Interviewer: The target is the bacterial cyclic di-GMP phosphodiesterase response regulator RpfG: MTRDLLVQMENDVIRALVSALEIAHPFLVGHSERVASYAVAMGCELGLSKPTLRLLRIAAALHDVGMLGLSTELLARPNPTPDQWHAIREHPRLSVQLLRRIQRFQDALILVECHHERWDGGGYPNGWCGEQIPLPARVLAVAEAFDGMRTPMPYRPPLSEPDAIALIEQGAGTLFDPRVVKAFLRVQPIIQPLGRE

The starting antibody Fv, numbered sequentially along each chain, is: VH: QVQLVQSGAEVKKPGASVKVSCKASGYTFTRYFIHWVRQAPGQGLEWMGETLMRGNILTYNEKFKGKATMTRDTSTSTAYMELSSLRSEDTAVYYCTIEQYPNGYLEYWGQGTLVTVSS VL: DIVMTQTPLSLSVTPGQPASISCRSSQSLLHADGNDRLEWYLQKPGQSPKLLIYKASNRASGVPDRFSGSGSGTGFTLKISRVEAEDVGVYYCFQNSALPYTFGGGTKLEIK

A model of the two together, with the target as the first chain:
Amino acid sequence: MTRDLLVQMENDVIRALVSALEIAHPFLVGHSERVASYAVAMGCELGLSKPTLRLLRIAAALHDVGMLGLSTELLARPNPTPDQWHAIREHPRLSVQLLRRIQRFQDALILVECHHERWDGGGYPNGWCGEQIPLPARVLAVAEAFDGMRTPMPYRPPLSEPDAIALIEQGAGTLFDPRVVKAFLRVQPIIQPLGRE
Amino acid sequence: QVQLVQSGAEVKKPGASVKVSCKASGYTFTRYFIHWVRQAPGQGLEWMGETLMRGNILTYNEKFKGKATMTRDTSTSTAYMELSSLRSEDTAVYYCTIEQYPNGYLEYWGQGTLVTVSS
Amino acid sequence: DIVMTQTPLSLSVTPGQPASISCRSSQSLLHADGNDRLEWYLQKPGQSPKLLIYKASNRASGVPDRFSGSGSGTGFTLKISRVEAEDVGVYYCFQNSALPYTFGGGTKLEIK
């Protein structure tokens, strides 16, 4: 099988899984593609290698695929109960369980698992802090947070672009790796056109 | 026109501290990094660190951790660098310079502040 | 840390003649977007540094077209096609690819 055909099949699998997620949860339409685009732009700015950027793109596109196991009503709830929060926080592990049987995605799974870890160690599932978190997962965290703030939800309007950027800046050193936040700020000309969609 | 005006030259004894200021004016952007660069007499340029003026990014060159403390006052658009426990080898010109987005290069420079440490 | 090595340490040039300054980095400065994170600065006598070139080859606003930058990866060159008296000073290469950011040791340009 040629290298081009393998890449095409990989992309087709990614698109199929993203499409399934978007059909199940219409409020997620476009989320995976935007997060992947943001993450790759930041990764390029940080000097990540092409193999690492591939893994980042896979993880960014598929990080929420575990939400296929959750109802739209749960995911769209503005004030989840503690039990509902517990269920929502399982989606990284569910994403890993779904994807672990795909050989070509094995090296991306750690990024999917860790995308809710916080720079200060207050995240989940492991409570890793600082450089214990793989750099591409730290990139994904910023990309995910930005898209989440900019995306309308059934119960709330999106934050304006300046407000979303300000919250990411304020999260440096706590939620986010300061180095990754700088990369985010440097790539705004690339990101801003995509976010308007 | 964007201008960075730094505080005047300082002469200090070993063991003292000094606080250099850098005031930015004449700009229309709100998001920028202030970088600090030092130049010892007859020597080259050395990057010391950076701070985001309206955010929480603060990055030191490890060589200057513990020697330099960078702060800012966003209400006056002023960045500060404090040098503690001064030694003769801290004698240098200290520059502030701006990196603004999306450019990503050191575009505007202060005039420099000479700090002289002598007994 | 990325070490930036400049050659020569100094040069004397007759006005109107070309000059060439070399900078080598200990690691590649080329990123996957195709851009090198390499800049050139000129510090004229008694002045603050001023940007000449960014991303290895792009002239900054107001920089005369006799200045050009070239190179990629680990090797970079600044060329002045015809040196003028106002070009006297110390030239520094600078990388902003990896922390800590580092300058080259400088190249002093003088007029013969």

Designer: Every structure and every effect on binding described here is computed, not measured.

Interviewer: With H: and L: marking the antibody's heavy and light chains, take H:G104R in CDR-H3. The glycine only grazes the target's Arg186. What happens?

Designer: Predicted binding is greatly reduced, and no reliable pose emerges. A long, positive side chain probably fits poorly beside another arginine, though there are no trustworthy contacts to confirm that.

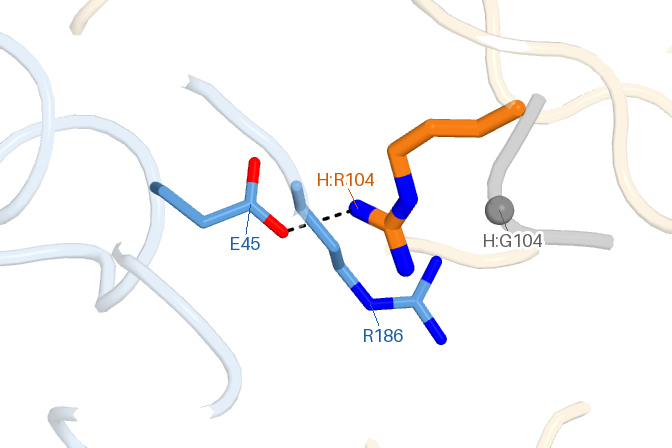
H:G104R is shown near target Glu45 and Arg186, with the old side chain gray, the new one orange and target residues blue. The close-ups each come from a single predicted structure, whose polar contacts are dashed; the text follows the consensus of the predictions, so the two can differ.

Interviewer: What about H:E50D in CDR-H2? The glutamate lies against Lys182, on a target helix, and forms a salt bridge with it.

Designer: This variant has sharply reduced predicted binding, with its placement left uncertain. Aspartate keeps the charge but is one methylene shorter, so reaching the lysine may matter as much as being negative.

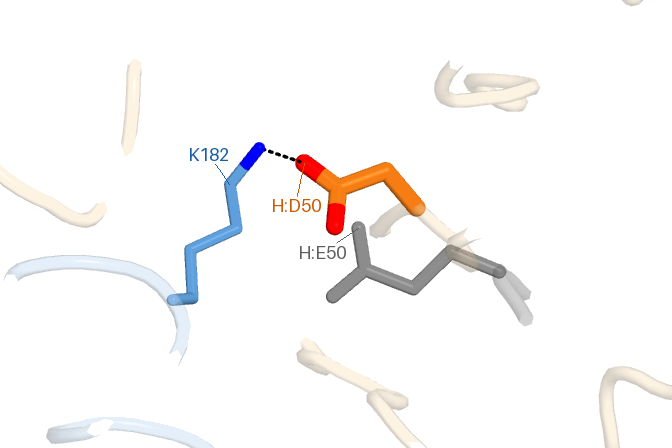
H:E50D is shown with target Lys182.

Interviewer: In CDR-L3, L:Tyr101 hydrogen-bonds to that same lysine. How does L:Y101F fare?

Designer: Predicted binding is much reduced, and the complex cannot be modelled with confidence. Phenylalanine keeps the ring and drops only the hydroxyl, which suggests that a polar group is valuable beside the lysine's charged tip.

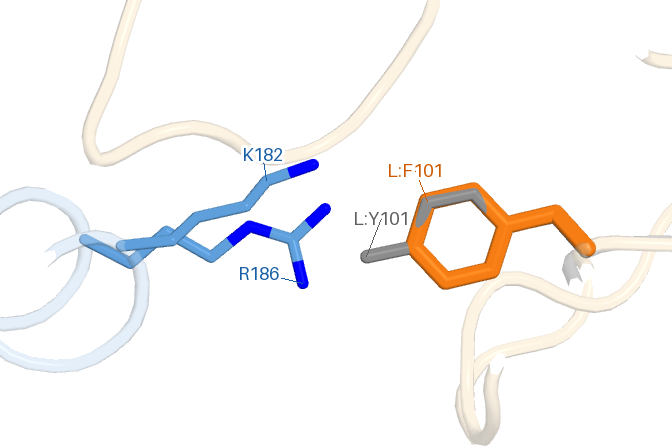
L:Y101F, laid onto the parent sequence's pose, is shown with target Lys182 and Arg186.

Interviewer: H:Ile57 in CDR-H2 rests against the target's Pro178, Val181 and Lys182. What does H:I57F do?

Designer: It leaves predicted binding heavily reduced, with no dependable pose. Both side chains are hydrophobic, so shape is the likely issue. A broad, rigid ring may not fit where a compact, branched group nestles against the helix.

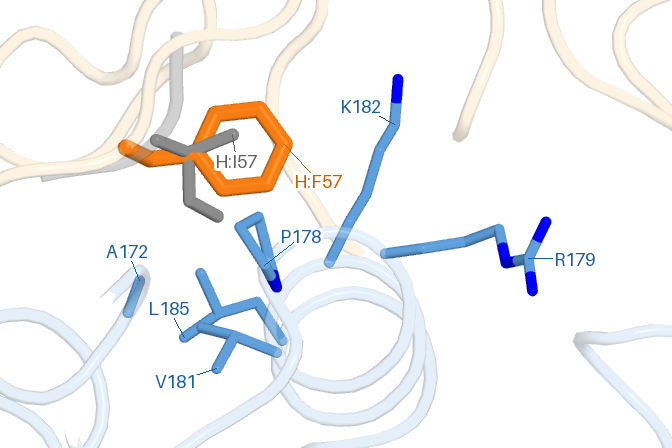
H:I57F is shown among target Ala172, Pro178, Arg179, Val181, Lys182 and Leu185.

Interviewer: And L:L29R in CDR-L1, where the leucine has no lasting contact with the target?

Designer: Predicted binding is greatly improved, and this variant becomes the parent sequence. The arginine makes no lasting contact either, but L:Asn96 gains a hydrogen bond from its backbone to the target's Arg186. The change may influence how the light-chain loops sit, though the contacts don't really explain so large a gain.

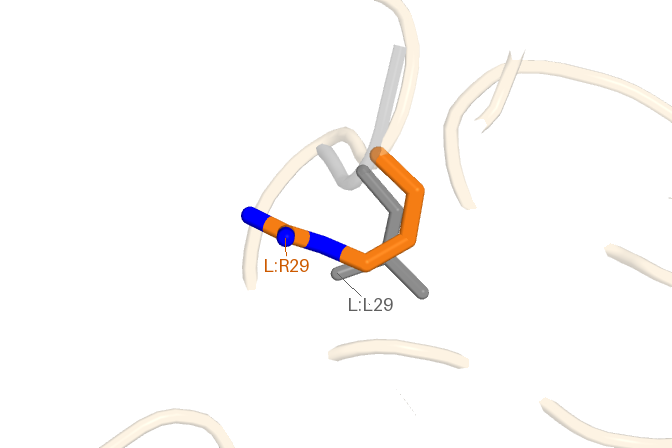
L:L29R is shown with no target residue close enough to be drawn.

Interviewer: So L:Asn96, in CDR-L3, now holds Arg186 through its backbone. What comes of L:N96Y?

Designer: Predicted binding is reduced relative to the new parent sequence. The tyrosine leans on Arg186 in place of the hydrogen bond, and H:Pro102 loses its contact with that arginine. Rings can sit well against arginine, but this one seems a poor trade for the interactions it displaces.

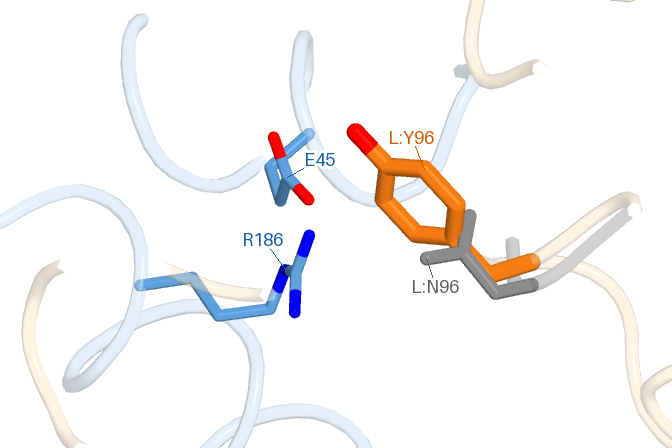
L:N96Y is shown with target Glu45 and Arg186.

Interviewer: Suppose H:G104R is made with L:L29R in place. The glycine still just brushes Arg186.

Designer: Predicted binding is strongly reduced. The new arginine forms a salt bridge with the target's Glu45, but it also presses against the like-charged Arg186, and the pose shifts. H:Phe33 and H:Glu50 pick up Arg186, and H:Thr59 hydrogen-bonds to Lys182. Meanwhile, H:Glu99 loses its salt bridge with Lys182, H:Asn56 its hydrogen bond to the Gln170 backbone, and H:Tyr101 its hydrogen bond to Glu169. The new pairings apparently cannot pay for the repulsion and the broken ones.

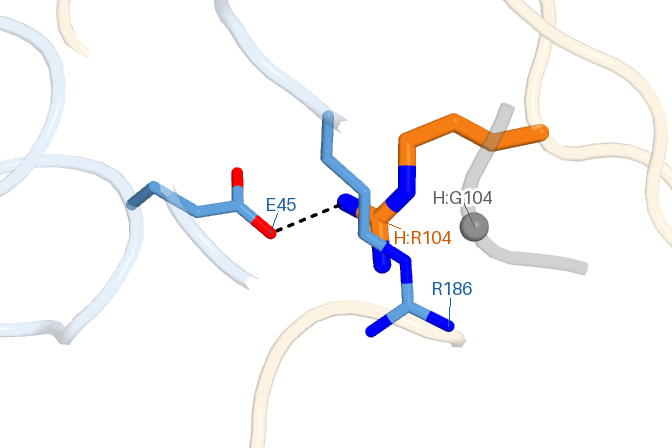
H:G104R is shown in the L:L29R background with target Glu45 and Arg186.

Interviewer: H:Gly55 in CDR-H2 has no consistent contact with the target. What is the effect of H:G55K?

Designer: A large reduction in predicted binding. The lysine lies against Gln170 and hydrogen-bonds to its backbone, while H:Arg54 gains a salt bridge with Glu169. However, H:Asn56 loses its own bond to Gln170, and H:Ile57 comes away from Val181 and Lys182. Glycine may allow a loop shape that keeps those neighbors seated.

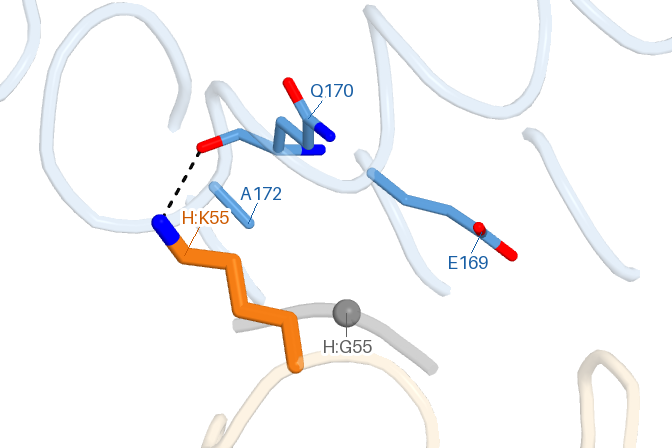
H:G55K is shown with target Glu169, Gln170 and Ala172.

Interviewer: Beside it, H:Arg54 makes only glancing contact with Glu169. How about H:R54K?

Designer: Predicted binding is far reduced, even with the charge preserved. The lysine finds no stable contact, H:Arg31 and H:Tyr101 lose interactions with Glu169, and H:Pro102 leaves Pro189. L:His31 and L:Asp33 gain contacts with Glu45 and Ile190 respectively, but H:Glu62 ends up near the like-charged Glu131. Arginine's longer reach and broad guanidinium group may help organize the area around Glu169.

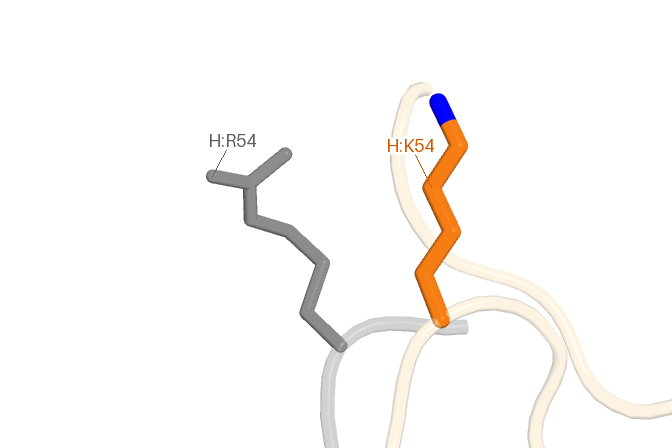
H:R54K is shown with no target residue near enough to appear.

Interviewer: In CDR-H3, H:Pro102 sits against the target's Arg186 and Pro189. What happens with H:P102G?

Designer: Predicted binding is improved, so this change joins L:L29R in the parent sequence. The glycine gives up those contacts and makes a backbone-to-backbone hydrogen bond with Leu185. Unlike proline, glycine has a backbone NH and considerable flexibility, either of which could enable that bond. Around Glu169, H:Arg54 gains a salt bridge and H:Tyr101 settles in, while H:Arg31 loses touch.

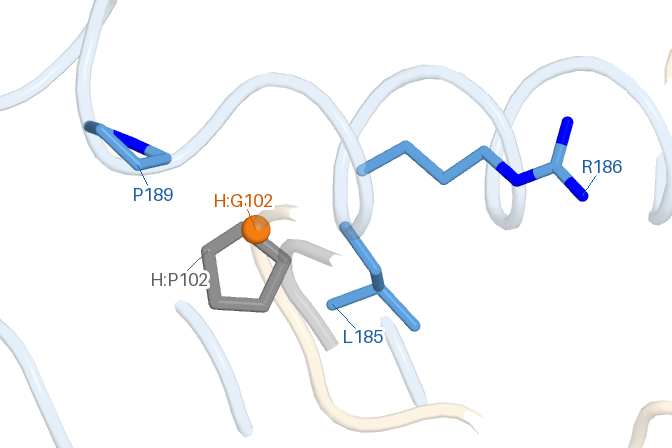
H:P102G is shown with target Leu185, Arg186 and Pro189.

Interviewer: With glycine at H:102, H:Gly104 still only skims Arg186. What does H:G104R do here?

Designer: Predicted binding is reduced, and the parent sequence stays. Again the arginine pairs with Glu45, crowds Arg186 and moves the pose. H:Phe33 and H:Glu50 engage Arg186, and H:Ile57 reaches Ala172. But H:Glu50 no longer lies against Lys182, H:Glu99 loses its salt bridge there, and H:Leu52 leaves Glu169. The same change has now cost something in three backgrounds, which points to a site unsuited to a bulky positive group.

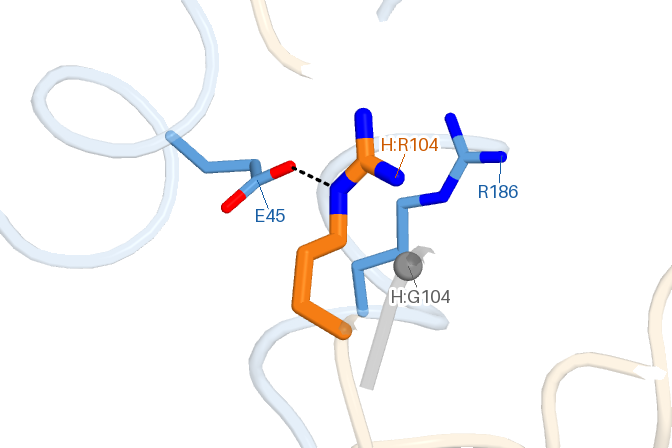
H:G104R is shown in the background containing H:P102G, with target Glu45 and Arg186.

Interviewer: H:Glu99, also in CDR-H3, forms salt bridges with Lys182 and Arg186. How does H:E99D turn out?

Designer: Predicted binding is severely reduced, and no pose can be trusted. As at H:50, the charge survives while the side chain shortens. Glutamate's length is probably needed to span these basic residues, which lie a helical turn apart.

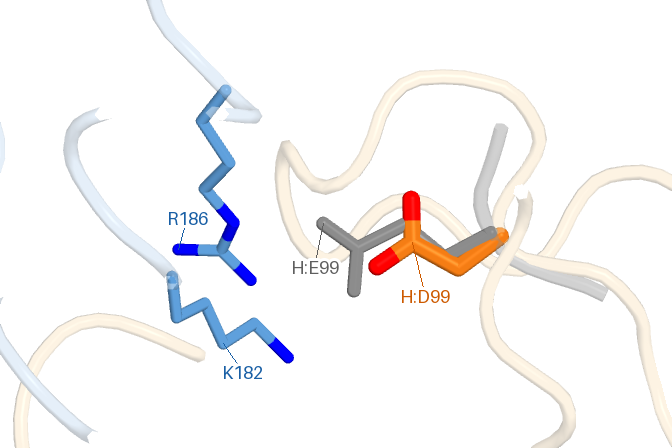
H:E99D, laid onto the parent sequence's pose, is shown with target Lys182 and Arg186.

Interviewer: What about H:F33V in CDR-H1, where the ring lies across the target's Lys182 and Leu185?

Designer: The variant shows greatly reduced predicted binding and no convincing placement. Valine is probably too small to cover the leucine and the lysine's hydrocarbon stem, which would leave a gap in the interface.

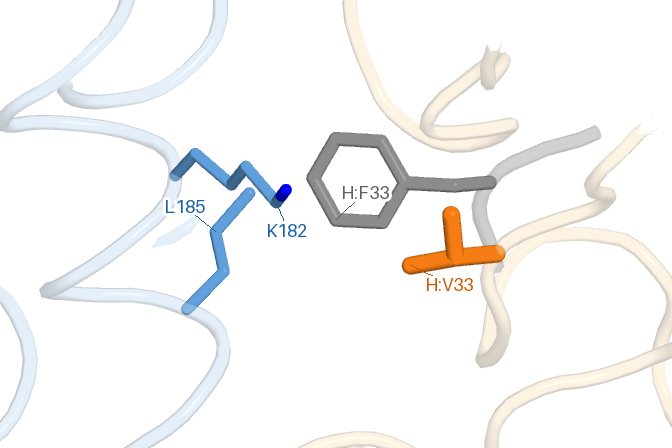
H:F33V is shown with target Lys182 and Leu185.

Interviewer: L:Asp33 in CDR-L1 touches the target's Cys44. What follows from L:D33R?

Designer: Predicted binding is reduced by a wide margin, and the pose is unresolved. The change adds bulk and reverses the charge near the target's Lys50 and the antibody's own L:Arg37. Crowding or repulsion could be responsible, but there are no reliable contacts to tell them apart.

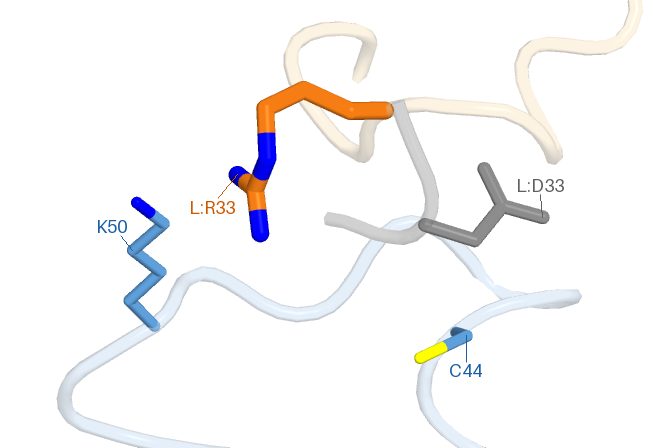
L:D33R is shown with target Cys44 and Lys50.

Interviewer: Which design comes out best overall?

Designer: The one carrying L:L29R and H:P102G. Its predicted binding is greatly improved over the start, and its interface is modelled with confidence. The sequence is: VH: QVQLVQSGAEVKKPGASVKVSCKASGYTFTRYFIHWVRQAPGQGLEWMGETLMRGNILTYNEKFKGKATMTRDTSTSTAYMELSSLRSEDTAVYYCTIEQYGNGYLEYWGQGTLVTVSS VL: DIVMTQTPLSLSVTPGQPASISCRSSQSRLHADGNDRLEWYLQKPGQSPKLLIYKASNRASGVPDRFSGSGSGTGFTLKISRVEAEDVGVYYCFQNSALPYTFGGGTKLEIK

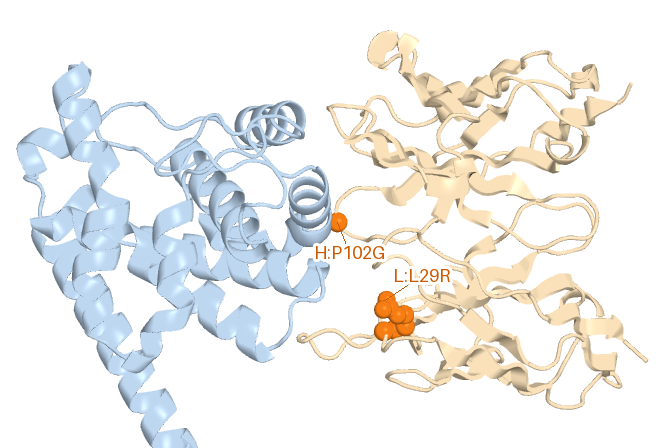
The whole final complex is shown with the target pale blue, the binder pale orange and the changed side chains as orange spheres.

Interviewer: What does this target want from a binder?

Designer: The predictions favor a close fit to the helix bearing Lys182, Leu185 and Arg186. That means glutamates at H:50 and H:99 for the salt bridges, a large ring at H:33, and branched hydrophobic side chains at H:52 and H:57. Glycine at H:102 and asparagine at L:96 support backbone hydrogen bonds to this helix. Tyrosine is preferred over phenylalanine at L:101, although its bond to Lys182 is not evident in the final model.

On one flank, H:Arg54, H:Asn56 and H:Tyr101 engage the target's Glu169 and Gln170. On the other, L:His31 and L:Asp33 meet Cys44, and L:Arg37 pairs with Glu45. Arginine is also favored at L:29, despite making no steady contact.

The predictions argue against shortening the glutamates, shrinking H:Phe33, putting a ring at H:57 or L:96, swapping H:Arg54 for lysine, or adding long positive side chains at H:55, H:104 or L:33. Keeping a charge is not enough here, and a new contact can come with a net loss when established ones are displaced.